# Mutations in a Helical Minibinder for a DUF45 Domain-Containing Protein

Target, a DUF45 domain-containing protein from Actinomycetota: MASSEALRVYAAEDALENSSPTRALSMNDARAWITTIAENEDLDPPALVRHKMSSDLLGLAFSDEWCIAVRKAKPTQLLLLHELAHLACANKGHGAEFQRQLVEYVRKYVSITHAAELAQLLK

Starting binder, which serves as the first reference: DKELDALAKELQAAVEESPKLPLSDQANIDLIKLMGRMIQLQMGYAKIQRMKKEGSDPKEIARLEKEYKEKKEAFKKAWAVLKEVMKKAREQ

The predicted pose of the binder on its target:
């Protein structure tokens, strides 16, 4: 079972997507979008792959391989930023560093309104 | 890189076959990791070729070539292991 911190993050993300959905992007658009964000953040662009995975997982981040994997053919913006935030953070997990990074990515690359809502939901 | 292109074709065929095999969750994760590593190798090779064309610093080119060769050899070892896992899965 996921940690209590991870469960709180997943619940906040689900609530956000239910109230204010982020865009679902084709794999080609997702790759281009993530590459642009990575360059803007002074990160090497991660690889983005789609492949089957456990039915309870939508995405994974692999720091050693510098790779994001997604289960669905059209990952949402929020999912992509979630995995990028894992790559950007020194600590693995869903703690405060991850949450701050995720909210900041949502603010910069989705909207100020989405970021404010997400921050409130994470409280 | 002709060898990398051949490895990429092998990997792509395995990716296309994988939904048809009874692979464990770990084997599917390993396959995903190899897909990511292949993309990184392709990007790394392309970066090196671009730097040579542009006349970039030879010391930096040499450093990146060494990294690339090491990562490619590590990829080949991991891929050999996964190929054996997939062979056994076909036999189930």
């Amino acid at each position: 079972m996921a940690s209590s911190e991870a469960l709180r993050v997943y619940a906040a993300e689900d609530a956000l997507e239910n109230s204010s959905p982020t865009r679902a992007l084709s794999m080609n658009d997702a790759r281009a979008w993530i590459t642009t964000i990575a360059e803007n953040e002074d990160l090497d662009p991660p690889a983005l792959v789609r492949h089957k995975m456990s039915s309870d997982l939508l995405g994974l981040a692999f720091s050693d391989e510098w790779c994001i994997a997604v289960r669905k053919a059209k990952p949402t913006q929020l999912l992509l930023l979630h995995e990028l935030a894992h790559l950007a953070c020194a600590n693995k997990g869903h703690g405060a560093e991850f949450q701050r990074q995720l909210v900041e990515y949502v603010r910069k690359y989705v909207s100020i309104t989405h970021a404010a809502e997400l921050a409130q939901l994470l409280k | 890189d002709k060898e990398l292109d051949a490895l990429a074709k092998e990997l792509q065929a395995a990716v296309e076959e994988s939904p048809k095999l009874p692979l464990s969750d770990q084997a599917n994760i390993d396959l995903i990791k190899l897909m990511g590593r292949m993309i990184q190798l392709q990007m790394g090779y392309a970066k090196i070729q671009r730097m040579k064309k542009e006349g970039s610093d030879p010391k930096e080119i040499a450093r990146l070539e060494k990294e690339y060769k090491e990562k490619k050899e590590a990829f080949k070892k991991a891929w050999a292991v996964l190929k054996e896992v997939m062979k056994k899965a076909r036999e189930q």

All structures, contacts and binding outcomes here come from computation; none has been measured.

## N28→P + R37→Q

Does the N28→P + R37→Q mutant bind the target more tightly than the reference does?

Prediction: No, far less tightly. Both residues are on the binder's helix 2. In the reference, N28 only grazes the target's H51 and K52, while R37 lies against the target's loop residue E65. The mutant's placement is too uncertain for new contacts to be read. One plausible cost is the loss of R37's positive charge beside acidic E65, but the pair cannot be separated. The reference stays.

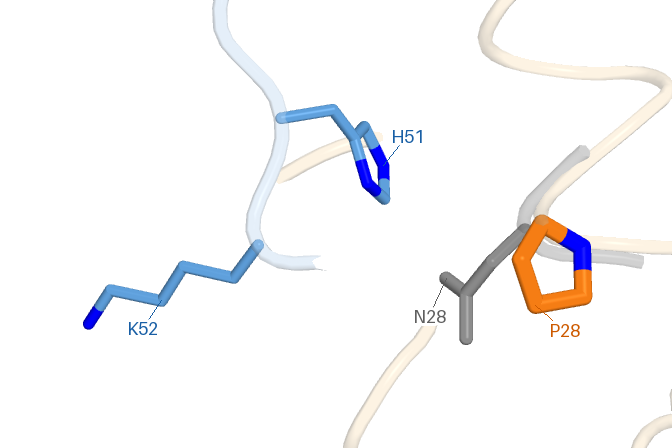
Close-up of N28→P near the target's H51 and K52, with the old side chain in gray, the new one in orange and the target's residues in blue. Dashes in these pictures mark polar contacts in a single prediction; the text follows the consensus of the predictions, so the two can differ.

## M35→T + A74→S

Is this binder improved by M35→T + A74→S?

Prediction: It appears so; binding is plainly better. On helix 2, residue 35 rests on the target's strand residue V49 both before and after. Residue 74, on helix 3, has no steady contact with the target in either version. Elsewhere, the binder's V15 now packs against the target's H51, and its P19 against K52. Why these helix 1 contacts appear is not evident, and neither mutation can claim the credit alone. The double mutant becomes the reference.

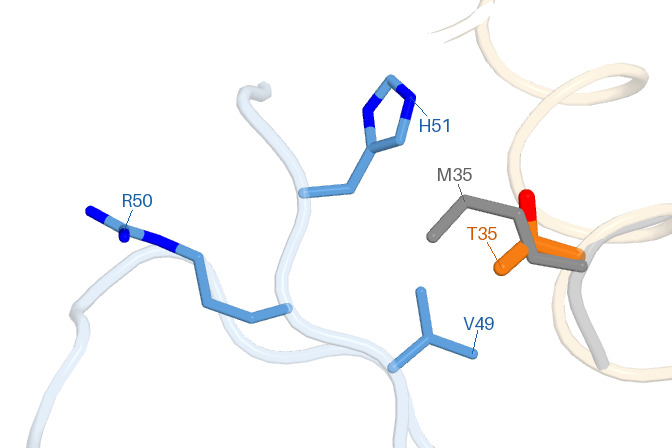
Close-up of M35→T with the target's V49, R50 and H51.

## K33→R + T35→L

Gain, loss or no change from K33→R + T35→L?

Prediction: Loss, of moderate size. K33, on helix 2, lies along the target's F62 and E65. Arginine keeps both contacts and adds a salt bridge to E65, while L35 still covers V49 as T35 did. The one contact that disappears is P19 against the target's K52. The local contacts therefore do not explain the result, and either mutation could be responsible. The reference is kept.

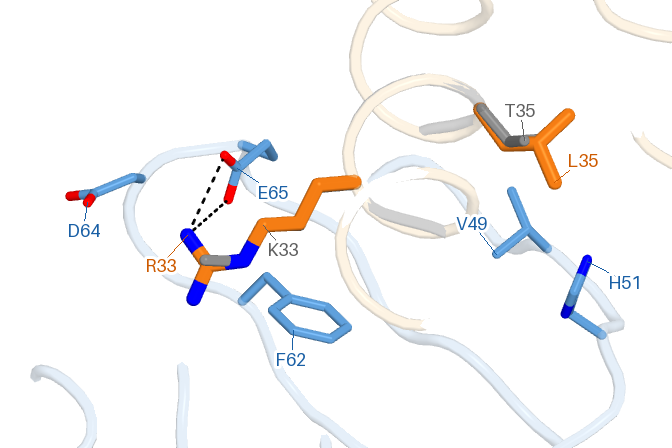
Close-up of K33→R + T35→L with the target's V49, H51, F62, D64 and E65.

## I39→V + Q40→N

True or false: relative to the reference, I39→V + Q40→N would favor binding to the target.

Prediction: False; it would strongly disfavor binding. These neighbors sit on helix 2. V39 keeps I39's contact with the target's A47 and adds V49. In the reference, the Q40 side chain hydrogen-bonds to the backbone of the target's P45 and W66; N40 bonds instead to that of E65 and W66. Asparagine's shorter side chain may be why the P45 bond is lost, though the valine could also contribute. The reference does not change.

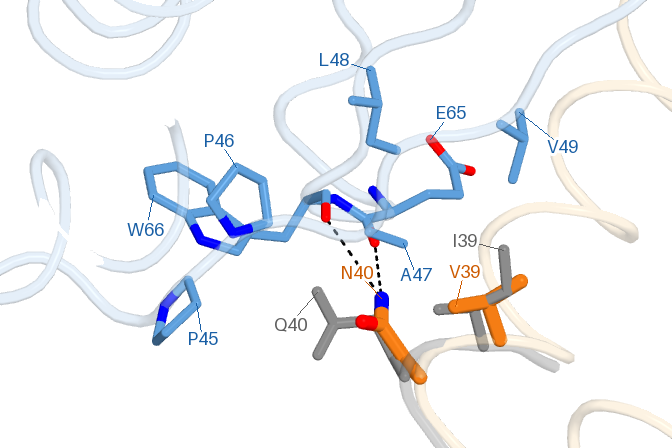
Close-up of I39→V + Q40→N with the target's P45, P46, A47, L48, V49, E65 and W66.

## P19→N + K33→E

State how the P19→N + K33→E substitution alters the interaction between the binder and the target.

Prediction: The interaction is greatly diminished. In the reference, P19 on helix 1 packs against the target's K52, and K33 on helix 2 against F62 and E65. No reliable placement emerges for the mutant, so its own contacts are unknown. E33 would put a negative charge near the target's negative E65, and repulsion is a reasonable suspect. The part played by N19 remains open. The mutant is set aside.

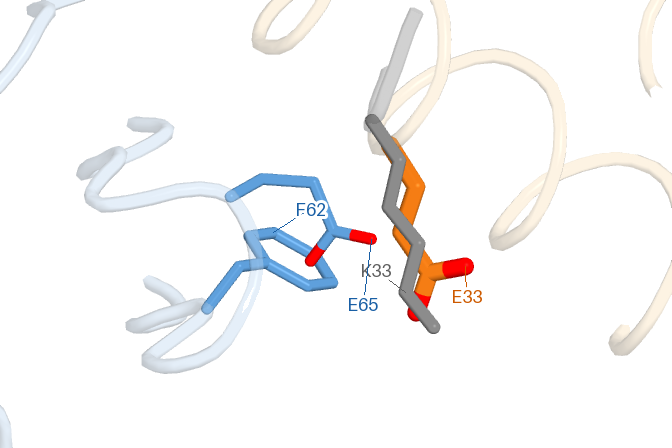
Close-up of K33→E with the target's F62 and E65.

## L31→N + R37→E

Does the L31→N + R37→E mutant bind the target more tightly than the reference does?

Prediction: No, far less tightly. Both positions are on helix 2. L31 makes only slight contact with the target's H51, whereas R37 packs against E65. The mutant's pose is not trustworthy enough to show what replaces them. Glutamate at 37 reverses the charge facing E65, which probably hurts, but asparagine at 31 may matter too. The reference carries on unchanged.

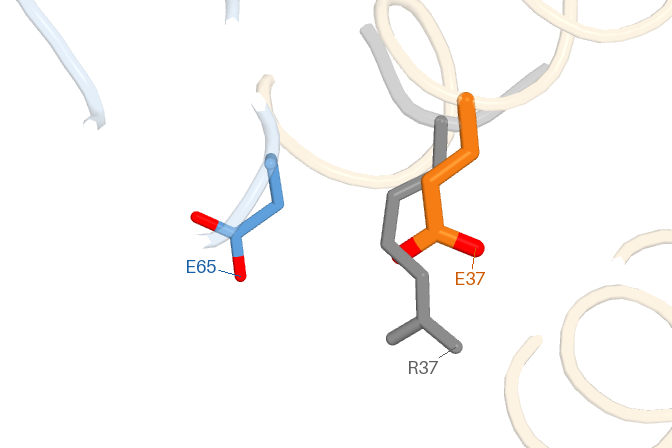
Close-up of R37→E with the target's E65.

## I32→Y + K33→H

Is this binder improved by I32→Y + K33→H?

Prediction: It appears not; binding worsens greatly. On helix 2, I32 fills space against the target's H51 and F62, next to K33 on F62 and E65. The model finds no dependable pose for the mutant. Tyrosine is much bulkier than isoleucine and may not fit the same space, though H33 arrives with it and could share the blame. The reference remains.

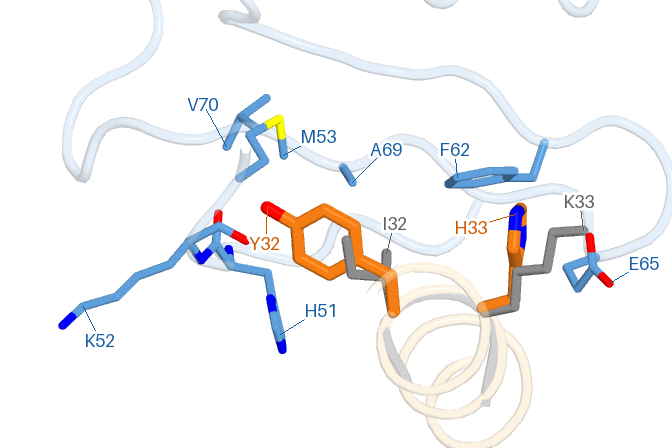
Close-up of I32→Y + K33→H, laid onto the earlier design's pose, with the target's H51, K52, M53, F62, E65, A69 and V70.

## R37→M + Q40→N

Gain, loss or no change from R37→M + Q40→N?

Prediction: Loss, and a large one. M37 still packs against the target's E65, but without arginine's positive charge. N40's side chain bonds to the backbone of the target's A47, E65 and W66, no longer to that of P45. On helix 1, V15 loses H51 and P19 loses K52. The missing charge at 37 is one likely factor, inseparable here from the change at 40. The reference holds.

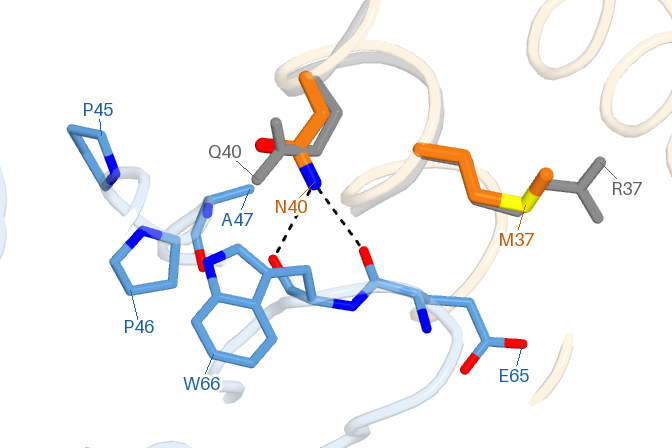
Close-up of R37→M + Q40→N with the target's P45, P46, A47, E65 and W66.

## V15→A + N28→T

True or false: relative to the reference, V15→A + N28→T would favor binding to the target.

Prediction: False; it would strongly disfavor binding. V15, on helix 1, packs against the target's H51, and the smaller A15 has no steady contact. On helix 2, residue 28 grazes H51 as either asparagine or threonine. The binder's I32 even gains the target's M53. These modest shifts do not account for so large a loss, and the pair leaves its source unclear. The reference is retained.

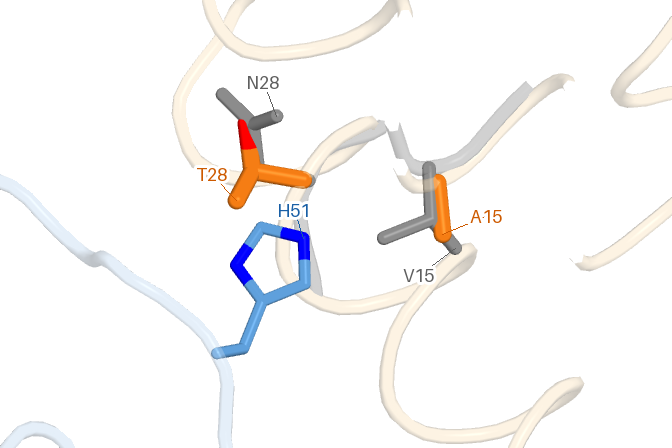
Close-up of V15→A + N28→T with the target's H51.

## K33→H + R37→H

State how the K33→H + R37→H substitution alters the interaction between the binder and the target.

Prediction: The interaction is greatly diminished. Both reference residues are positively charged and lie against the target's E65, with K33 also covering F62. The mutant has no pose firm enough to interpret. Histidine is mostly uncharged near neutral pH, so weaker attraction to E65 is a fair inference, without showing which position matters more. The reference stands.

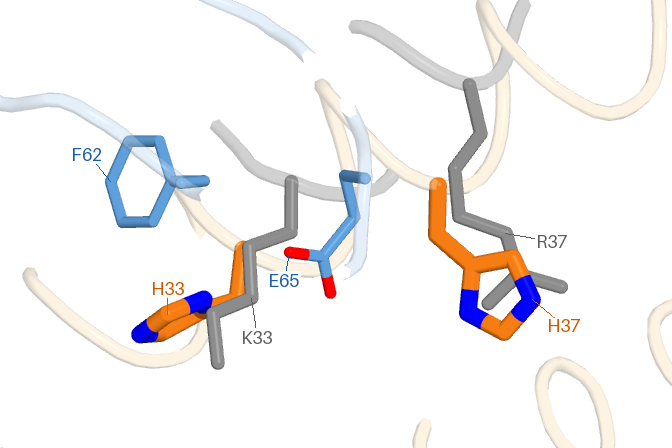
Close-up of K33→H + R37→H with the target's F62 and E65.

## T35→Y + Q40→E

Does the T35→Y + Q40→E mutant bind the target more tightly than the reference does?

Prediction: No, far less tightly. T35 sits on the target's V49, and Q40's side chain hydrogen-bonds to the backbone of P45 and W66. What the mutant does instead cannot be read from its uncertain pose. Tyrosine is far larger than threonine and may crowd this spot, but the new negative charge at 40 is an equally open possibility. The mutant is not carried forward.

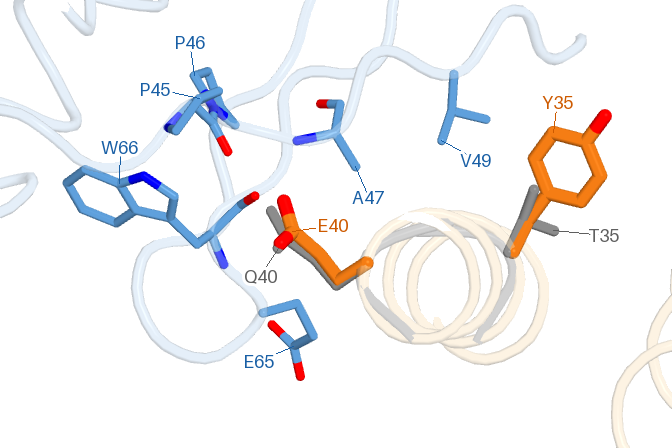
Close-up of T35→Y + Q40→E, laid onto the earlier design's pose, with the target's P45, P46, A47, V49, E65 and W66.

## K33→N

Is this binder improved by K33→N?

Prediction: It appears not; binding worsens greatly. This mutation stands alone, so the loss belongs to position 33. The reference lysine reaches along the target's F62 and E65, while the asparagine mutant yields no confident arrangement. Asparagine is shorter and uncharged, so it probably gives up both coverage of F62 and attraction to E65. The reference is unchanged.

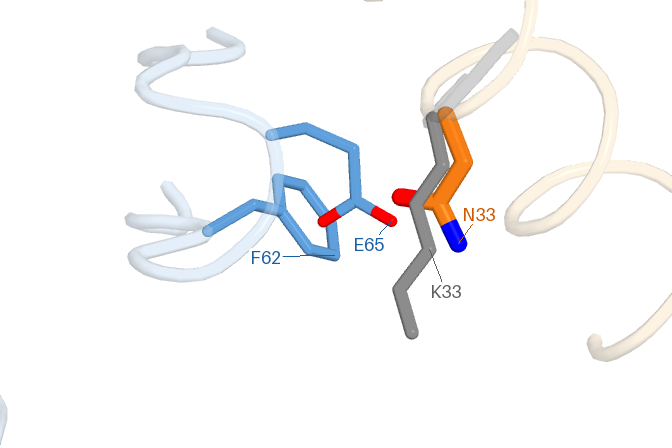
Close-up of K33→N with the target's F62 and E65.

## I29→A

Gain, loss or no change from I29→A?

Prediction: Loss, again large. I29, on helix 2, packs against the target's strand residue F62; A29 has no steady contact with the target. As the only mutation, it points directly to this side chain. Alanine is probably too small to replace isoleucine's greasy surface against the aromatic ring. The reference keeps I29.

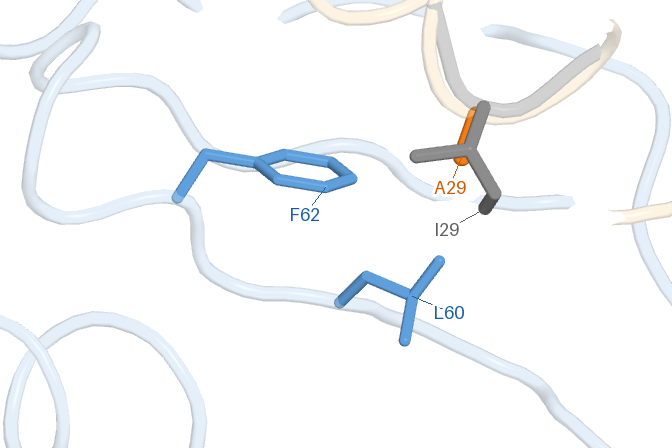
Close-up of I29→A with the target's L60 and F62.

## K33→E + Q40→S

True or false: relative to the reference, K33→E + Q40→S would favor binding to the target.

Prediction: False; it would strongly disfavor binding. K33's contacts with the target's F62 and E65, and Q40's side-chain bonds to the backbone of P45 and W66, are both at stake. The mutant's pose is too doubtful to reveal their fate. A negative charge at 33 near E65 is a likely problem, while the short serine may add to it. The reference stays in place.

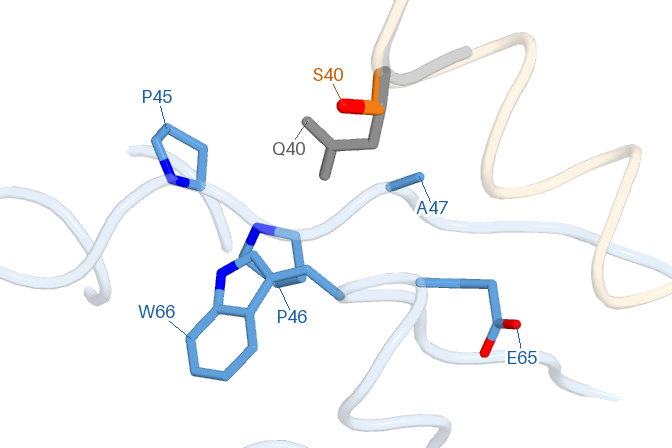
Close-up of Q40→S, laid onto the earlier design's pose, with the target's P45, P46, A47, E65 and W66.

## M43→F

State how the M43→F substitution alters the interaction between the binder and the target.

Prediction: The interaction is enhanced, by a clear margin. On helix 2, M43 only skims the target's P45, P46 and A47; F43 packs firmly against loop residue P45. An aromatic ring suits a proline surface, which may explain the gain. N28 also packs against the target's H51, although V15 loses H51 and P19 loses its firmer hold on K52. The mutant becomes the reference.

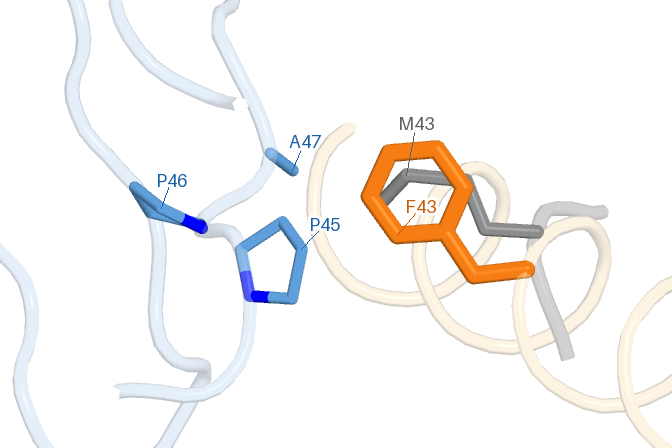
Close-up of M43→F with the target's P45, P46 and A47.

## P19→D + L82→F

Does the P19→D + L82→F mutant bind the target more tightly than the reference does?

Prediction: Yes, more tightly. On helix 1, residue 19 makes slight contact with the target's K52 as proline or as aspartate. Residue 82, on helix 3, touches nothing on the target in either form. Nearby, S18's backbone now hydrogen-bonds to K52, while N28 bonds to H51 and packs against K52. Aspartate's negative charge may favor the neighborhood of positive K52, but L82→F is not excluded as a contributor. This mutant becomes the reference.

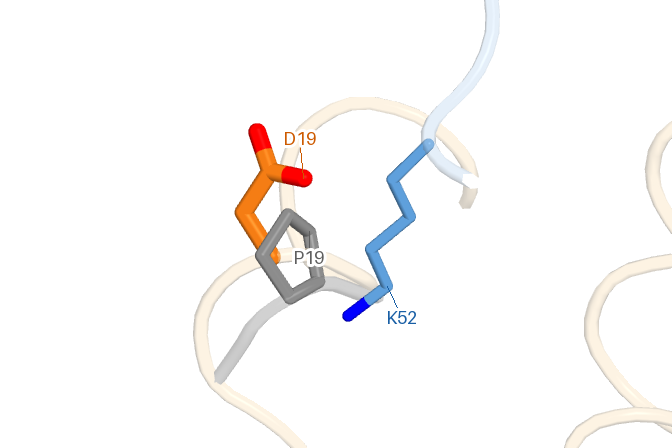
Close-up of P19→D with the target's K52.

## K2→E + T35→M

Is this binder improved by K2→E + T35→M?

Prediction: It appears not; binding is about the same. Residue 2, on helix 1, has no steady contact with the target before or after. At 35, the starting methionine returns and covers the target's V49 just as threonine does. L31 loses its packing against H51, with no evident net cost. Both side chains at 35 seem able to serve a nonpolar neighbor. The reference is kept.

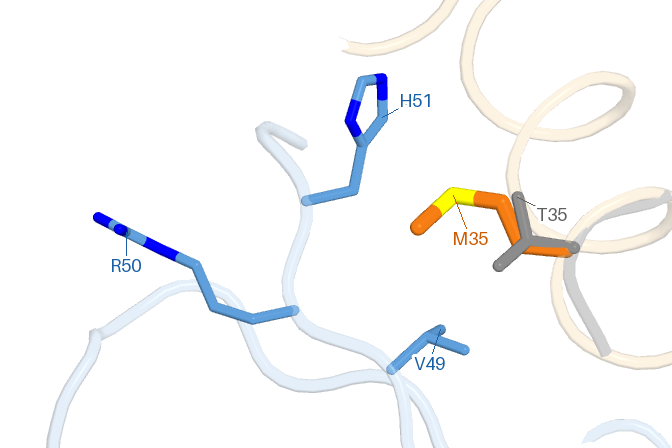
Close-up of T35→M with the target's V49, R50 and H51.

## V15→A

Gain, loss or no change from V15→A?

Prediction: No change to speak of. In this reference, V15 on helix 1 merely brushes the target's H51, and A15 makes no steady contact. With so little touching to begin with, trimming the side chain probably costs little. The reference retains V15.

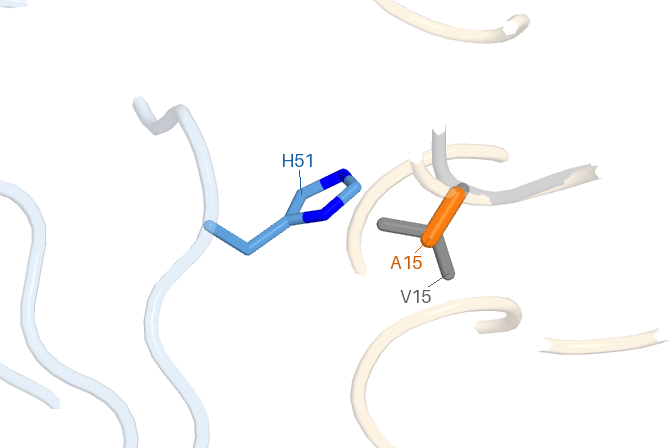
Close-up of V15→A with the target's H51.

## The best design overall

The best design is the P19→D + L82→F mutant, which also carries M35→T, A74→S and M43→F. It is predicted to bind far more tightly than the starting binder.

Final sequence: DKELDALAKELQAAVEESDKLPLSDQANIDLIKLTGRMIQLQFGYAKIQRMKKEGSDPKEIARLEKEYKEKKESFKKAWAVFKEVMKKAREQ

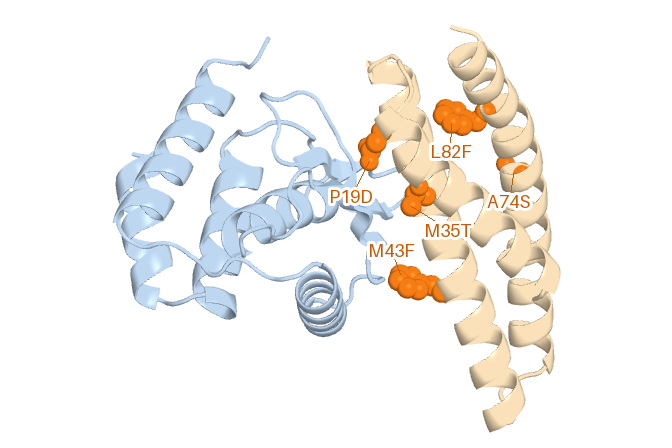
The whole final complex, with the target in pale blue, the binder in pale orange and the side chains that differ from the start as orange spheres.

## What this target wants from a binder

The predictions favor a helix 2 that carries most of the interface. Its nonpolar side chains should cover the target's strands: I29 on F62, I32 on H51, F62 and A69, and I39 on A47. The case for bulk is clearest at 29, where alanine alone is costly. Tyrosine at 32 appears only in a losing pair, so its own effect is uncertain.

Beside E65, the predictions favor long, positive side chains. Position 33 should keep lysine: asparagine alone fails, and glutamate and histidine fail in pairs. Arginine also loses ground in a pair, despite its salt bridge, so charge alone is not a sufficient rule. At 37, arginine is the safe choice; glutamine, glutamate, methionine and histidine all appear in losing pairs, though never alone.

Glutamine at 40 is best kept for its side-chain bonds to the backbone of P45 and W66. Asparagine, glutamate and serine all accompany large losses, again only in pairs. At 43, phenylalanine is favored for packing on P45.

Position 35 accepts threonine or methionine against V49, while leucine and tyrosine remain doubtful. Asparagine at 28 is worth keeping for H51 and K52; proline and threonine there occur only in losing pairs. Aspartate at 19 is a reasonable choice near K52, with its share of the gain unproven. Position 15 tolerates alanine in the final design. Above all, avoid negative charge facing E65 and the loss of nonpolar cover over F62.